Enterobactin synthase component D from Janthinobacterium belongs to the phosphopantetheinyl transferases, enzymes that activate carrier proteins. The site considered here is built from helices, strands and loops, and it mixes aromatic and aliphatic side chains with charged ones. The binder is a nanobody (VHH) of 122 residues, examined as a ranked series of mutants.

Target sequence: MKRAEMIMAGAQQLPLPFIHEAGDGDGGALPITVIHYQPYPFRAAAFHEHGIALPAAIAHSVPKRQAEYFFGRLAARAALARLDLAGGQIGTGPSRQPLWPAGVAGSISHAGGYAAAVALPARHHEAIGIDIEAVVGADMREALLNTAIGGPELALLLQLNSANTLEFLATVVFSAKESFFKAAFPTVGYYFDFSAVTLTAFDQARRTLAFRIDQALSPRLHVGARFCVYYDLLDAHTVITHCGWRGWV

Starting nanobody sequence: QVQLQESGGGLVQPGGSLRLSCAASGFSDGRVWESWVRQAPGEGREWVSRIFPNSGSTYYADSVKGRFTIARDNVKNTLYLLMDSLKSDDTAVYYCARIEPFGDLPPLTTYWGQGTQVTVSS

Residues are numbered sequentially along each chain, without an antibody numbering scheme. Nothing here is measured in the laboratory: every structure is predicted, and every effect is judged from the computed interface. Each mutant is made from the current lead and compared with it, beginning with the starting design.

The mutant combining p.Arg50Lys in CDR2 with p.Pro106His in CDR3 comes out far behind in the prediction. In the lead, binder Arg50 hydrogen-bonds to the backbone of target Asn146 and rests against Thr147, while binder Pro106 only grazes target Glu68. Lysine keeps the charge but may not reproduce the reach and hydrogen-bond geometry of a guanidinium group, and removing proline may loosen the loop. The mutant cannot be placed reliably on the target, so neither explanation can be checked, and the lead stays.

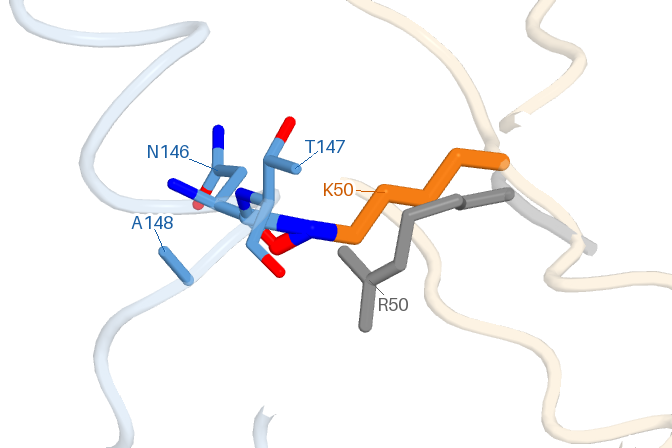
The p.Arg50Lys mutation, with the old side chain in gray, the new one in orange, and target Asn146, Thr147 and Ala148 in blue. Here and below, any dashes link polar atoms that lie close in one sampled model; the description keeps to bonds found in a majority of the models.

With p.Asp104Tyr and p.Pro106Leu, both in CDR3, predicted affinity is essentially unchanged. Binder Asp104 lies against target Tyr69 and forms a salt bridge with Arg73. Tyrosine instead meets target Arg96, Gln97 and Pro98, keeping the backbone hydrogen bond to His110, so new packing may offset the lost ion pair. Binder Leu106 remains peripheral, just brushing target Arg65 and His110. Neither mutation is retained.

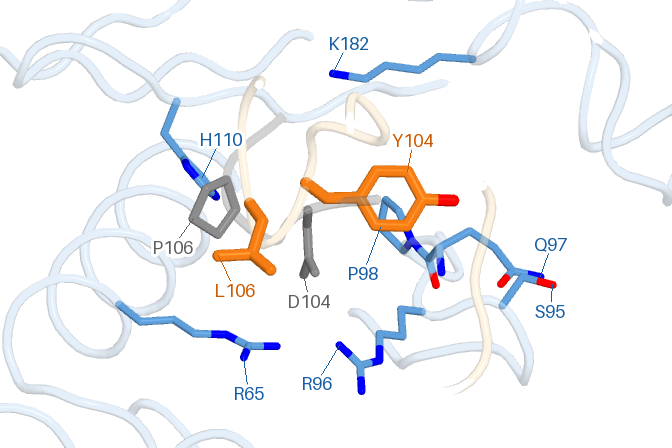
The p.Asp104Tyr and p.Pro106Leu mutations beside target Arg65, Arg96, Gln97, Pro98 and His110.

Pairing p.Gly30Trp in CDR1 with p.Pro107Arg in CDR3 is expected to reduce affinity greatly. Binder Gly30 makes only glancing contact with target Tyr191, and binder Pro107 sits against target Glu133. Although arginine might seem a natural partner for that glutamate, no dependable binding mode emerges. Both mutations add bulk and replace a residue with unusual backbone preferences, so either could disturb its loop. The starting design remains the lead.

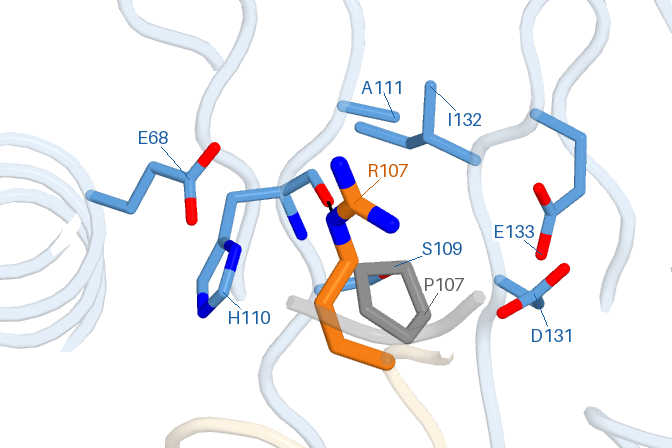
The p.Pro107Arg mutation near target Glu68, His110, Asp131 and Glu133.

The CDR3 mutations p.Ile99Phe and p.Gly103Phe together are expected to enhance affinity greatly. Binder Ile99 contacts target Thr147, whereas Phe99 also reaches Leu144, Phe174 and Phe194. Binder Gly103 hardly engages target Arg96 and Lys182, but Phe103 settles between the target's Ser95 to Pro98 segment and its helical Phe181, Lys182 and Phe185, with a backbone hydrogen bond to Lys182. Nearby, binder Phe102 gains contact with target Arg96, and binder Pro101 draws away from target Phe174. Burial of more nonpolar surface plausibly explains the gain, although the contributions of the two rings cannot be separated. This mutant becomes the current lead.

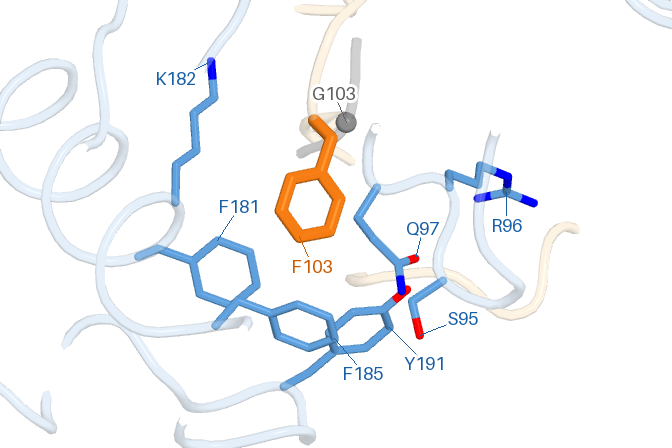
The p.Gly103Phe mutation among target Ser95, Arg96, Gln97, Phe181, Lys182 and Phe185.

When p.Arg50Tyr and p.Ser57Arg are introduced into CDR2, the modelled interface deteriorates sharply. Both replace hydrogen-bonding residues: binder Arg50 bonds to the backbone of target Asn146, and binder Ser57 to target Asp193. Tyrosine is a poor geometric mimic of arginine, and arginine may be too long for a place that suits serine, despite the acidic partner. These remain inferences because the mutant has no trustworthy pose, and it is set aside.

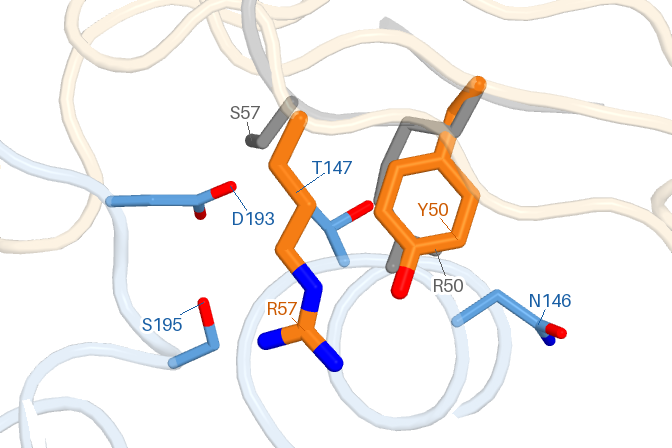
The p.Arg50Tyr and p.Ser57Arg mutant laid onto the earlier design's pose, with target Asn146, Thr147, Asp193 and Ser195.

A mutant carrying p.Arg50Leu and the CDR3 mutation p.Leu105Thr falls far behind in the prediction and is not kept. A leucine side chain cannot supply the hydrogen bond from binder Arg50 to target Asn146. Threonine, in turn, offers less nonpolar surface than binder Leu105, which leans on target Arg65 and His110. The complex again cannot be modelled with confidence. That every replacement of Arg50 fares this way suggests that the arginine matters, though each comes with a second mutation.

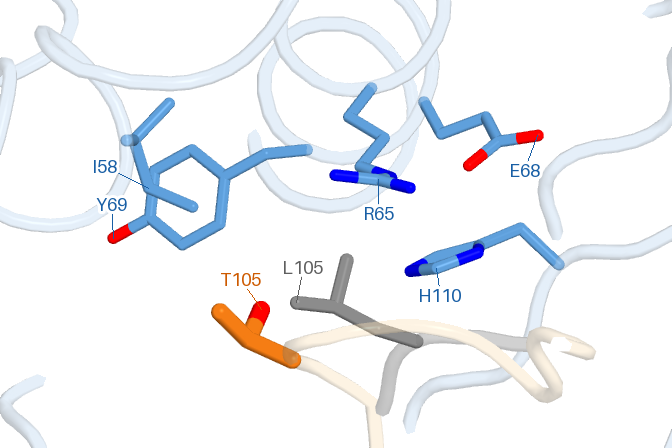
The p.Leu105Thr mutation alongside target Arg65, Glu68, Tyr69 and His110.

With p.Pro101Val and p.Thr110Leu in CDR3, the modelled interface improves. Binder Pro101 only skims target Phe174, Glu178 and Phe194, whereas Val101 packs against Phe174. Likewise, binder Leu110 turns the marginal approach of threonine to target Met140 and Ala143 into steady contact. Both changes match aliphatic side chains to nonpolar surface, and either may account for the gain. Elsewhere, binder Asp29 gains a backbone hydrogen bond to target Tyr191, and binder Trp47 a hydrogen bond to target Glu142. Binder Asp104 moves against target Arg96 and loses its backbone bond to target His110. Both mutations are carried forward in the new lead.

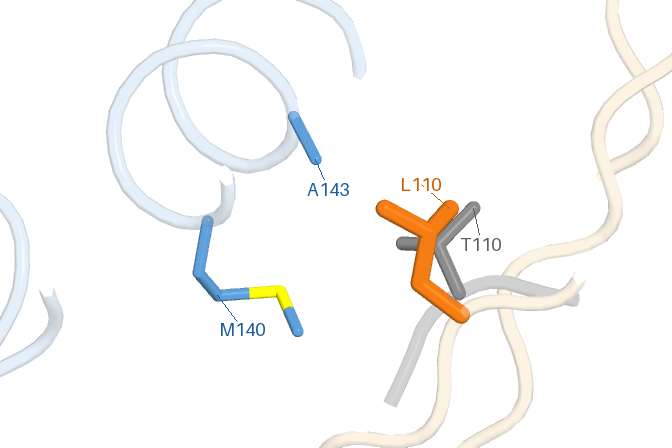
The p.Thr110Leu mutation facing target Met140 and Ala143.

The combination of p.Pro107Ala and p.Leu110Val finishes level with the current lead in the prediction. Binder Ala107 loses the proline's contact with target Glu133, and binder Val110 still reaches target Met140 but no longer Ala143. The lost contacts appear dispensable, and a proline ring is evidently not required at binder position 107 in this background. The lead is unchanged.

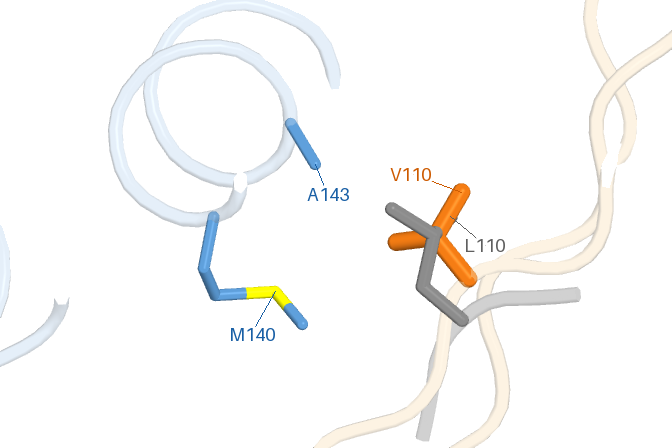
The p.Leu110Val mutation next to target Met140 and Ala143.

Introducing p.Leu105Arg and p.Leu108Arg into CDR3 leaves expected affinity about where it was. Binder Arg108 preserves the leucine's packing with target Met140 and Phe174, and adds a salt bridge to Glu133 and a hydrogen bond to the Ala134 backbone. Binder Arg105 still lies against target Arg65 but brings a like charge close to target Arg96. Binder Phe103 also loses contact with Arg96, as does binder Leu110 with target Met140. Gains and losses may cancel, and neither arginine is adopted.

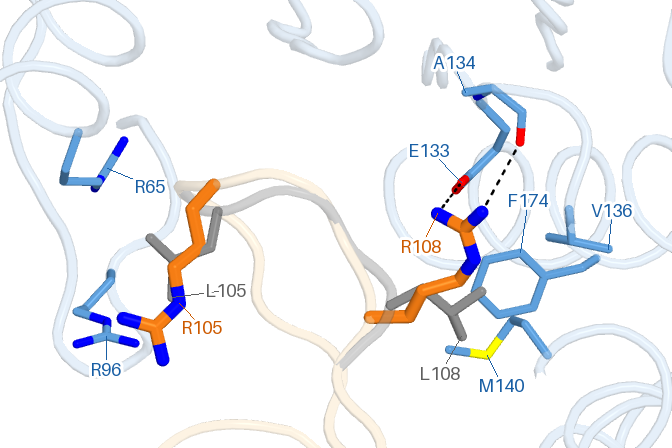
The p.Leu108Arg and p.Leu105Arg mutations with target Arg65, Arg96, Glu133, Ala134, Met140 and Phe174.

Together, p.Asn54Ile in CDR2 and p.Asp104Gly make no appreciable difference to the prediction. Binder Ile54 rests on target Tyr191, as the asparagine does. In the current lead, binder Asp104 forms salt bridges with target Arg65 and Arg96 and a backbone hydrogen bond to Arg65. Glycine gives these up for a backbone bond to target His110, which binder Leu105 now also contacts. The ion pairs may be worth little overall, as often happens when charges must shed water to meet. The lead is kept.

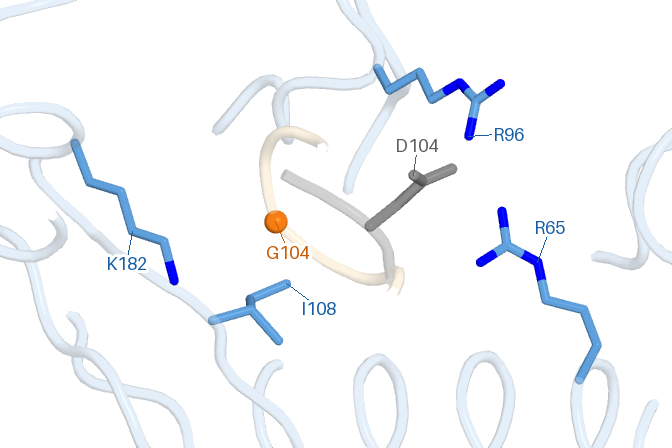
The p.Asp104Gly mutation near target Arg65, Arg96, Ile108 and Lys182.

The mutant with p.Tyr59Ser in CDR2 and p.Leu110Lys comes out behind in the prediction. Binder Tyr59 has no persistent target contact, and Ser59 scarcely reaches target Asn146. Binder Lys110 keeps contact with target Ala143 but loses Met140, consistent with a charged group suiting this nonpolar patch poorly. Binder framework residues Arg45 and Trp47 also let go of target Glu142. New polar contacts, including a salt bridge from binder Arg50 to target Asp193, apparently fail to compensate. Neither mutation can be blamed alone, and both are dropped.

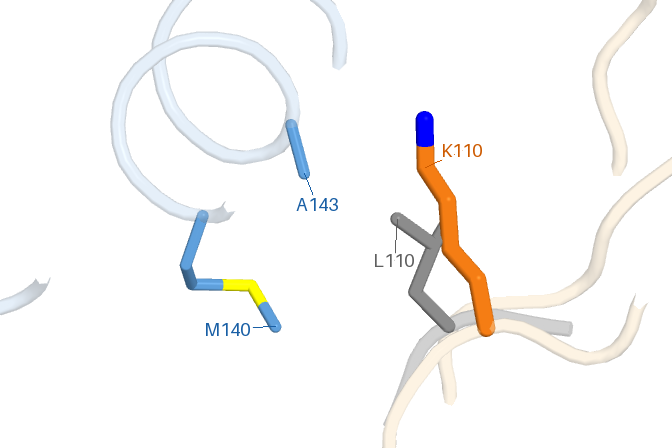
The p.Leu110Lys mutation opposite target Met140 and Ala143.

Combining p.Arg31Tyr in CDR1 with p.Pro106Ile is expected to reduce affinity severely. Binder Arg31 forms a salt bridge with target Glu178 while lying against Phe181 and Tyr191, whereas Tyr31 holds no stable contact. The nanobody shifts on the target, and binder Ile106 meets target Ser109 and His110 instead of the proline's partner, Glu68. Binder Asp104 finds new partners, including target Arg73, but binder Asp29 loses its bonds to target Arg96 and Tyr191, and binder Trp33 its hydrogen bond to target Asp193. Loss of an anchoring ion pair is a plausible cause, although altered CDR3 geometry may contribute. The lead stands.

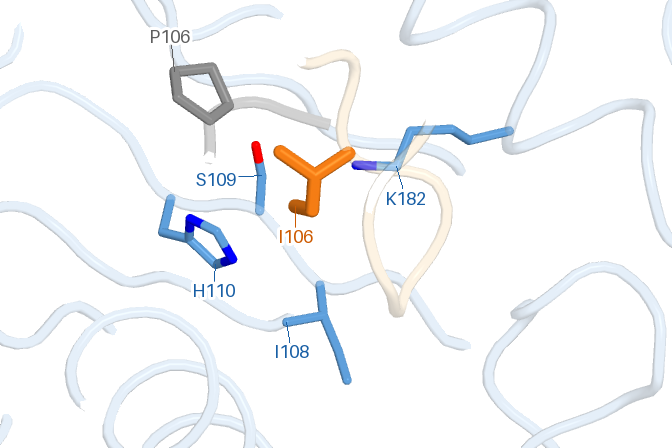
The p.Pro106Ile mutation, with the old binder laid onto the new pose, beside target Ile108, Ser109, His110 and Lys182.

For p.Tyr59Arg with the CDR3 mutation p.Phe102Leu, the computed outcome is neutral. Unlike the tyrosine, binder Arg59 engages the target, hydrogen-bonding to the backbone of Leu145, Asn146 and Ile149. Binder Leu102, however, loses the phenylalanine's contact with target Arg96. Binder Arg50 exchanges its bond to target Asn146 for bonds to Thr147 and Asp193, and the framework's polar links to target Glu142 disappear. The added hydrogen bonds thus seem to rearrange the network without a net benefit, and the mutant is not taken forward.

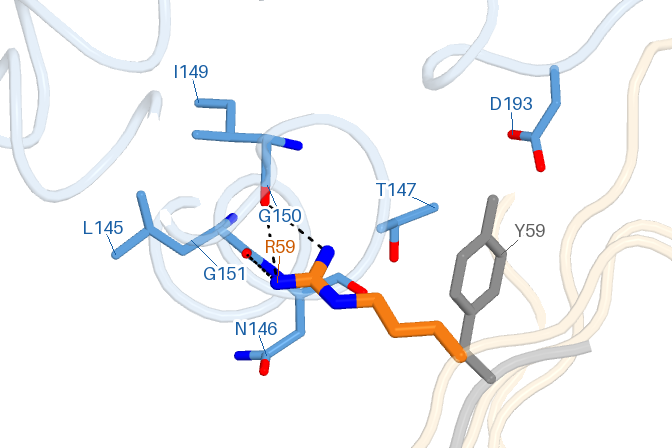
The p.Tyr59Arg mutation by target Leu145, Asn146, Thr147, Ile149 and Asp193.

The mutant bearing p.Phe99Leu and p.Phe103Pro is predicted to bind about as well as the current lead, which it does not replace. Binder Leu99 retains target Met140 and Thr147 but gives up Ala143, Leu144, Phe174 and Phe194. Binder Pro103 only grazes the region that the phenylalanine fills. The contacts do not explain why so much packing can be lost at so little cost, and the result cautions against treating either ring as indispensable in this background.

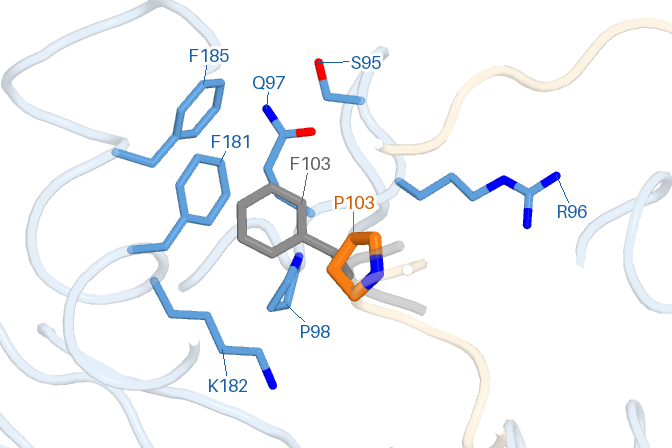
The p.Phe103Pro mutation among target Ser95, Arg96, Gln97, Phe181, Lys182 and Phe185.

With p.Phe99Met and p.Leu108Phe, the modelled interface neither improves nor deteriorates appreciably. Binder Met99 keeps target Thr147, Phe174 and Phe194 but releases Met140, Ala143 and Leu144. Binder Phe108 maintains the leucine's contacts with target Met140 and Phe174 and extends to Leu144. The two positions appear to share one hydrophobic surface, so that bulk at one may make up for less at the other. The lead is retained.

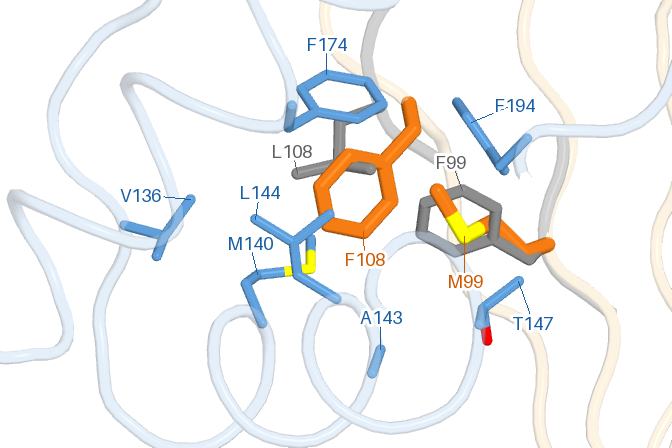
The p.Phe99Met and p.Leu108Phe mutations against target Met140, Leu144, Thr147, Phe174 and Phe194.

The best design of the series therefore carries p.Ile99Phe, p.Pro101Val, p.Gly103Phe and p.Thr110Leu, all in CDR3. It comes out far ahead of the starting design in the prediction, and its interface is modelled with confidence.

Best design sequence: QVQLQESGGGLVQPGGSLRLSCAASGFSDGRVWESWVRQAPGEGREWVSRIFPNSGSTYYADSVKGRFTIARDNVKNTLYLLMDSLKSDDTAVYYCARFEVFFDLPPLTLYWGQGTQVTVSS

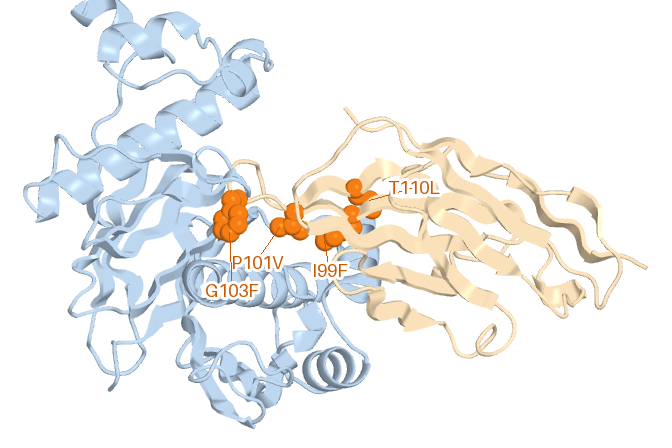
The whole final complex, with the target in pale blue, the binder in pale orange and the side chains that differ from the start as orange spheres.

Against this target, the predictions favor a CDR3 that covers nonpolar surface. Binder positions 99, 101, 108 and 110 share the target patch formed by Met140, Ala143, Leu144, Phe174 and Phe194, while binder Phe103 reaches target Phe181 and Phe185. Side-chain identity is fairly flexible once this arrangement is in place: in the pairs tested, position 99 accepts leucine or methionine, 103 proline, 108 phenylalanine or an arginine that reaches target Glu133, and 110 valine. Binder position 104 needs no negative charge, and extra hydrogen bonds from position 59 bring no evident advantage.

The predictions also favor keeping the polar contacts of CDR1 and CDR2: binder Arg31 with target Glu178, binder Arg50 with the backbone of target Asn146, and binder Trp33 and Ser57 with target Asp193. Binder Phe52 beside target Tyr191, and framework Arg45 and Trp47 beside target Glu142, complete the modelled interface, although they, like Trp33, are never mutated. The changes to avoid are replacement of binder Arg31, Arg50 or Ser57, bulky residues at positions 30 and 107, and lysine at 110, bearing in mind that each of these cautions rests on mutants with two mutations.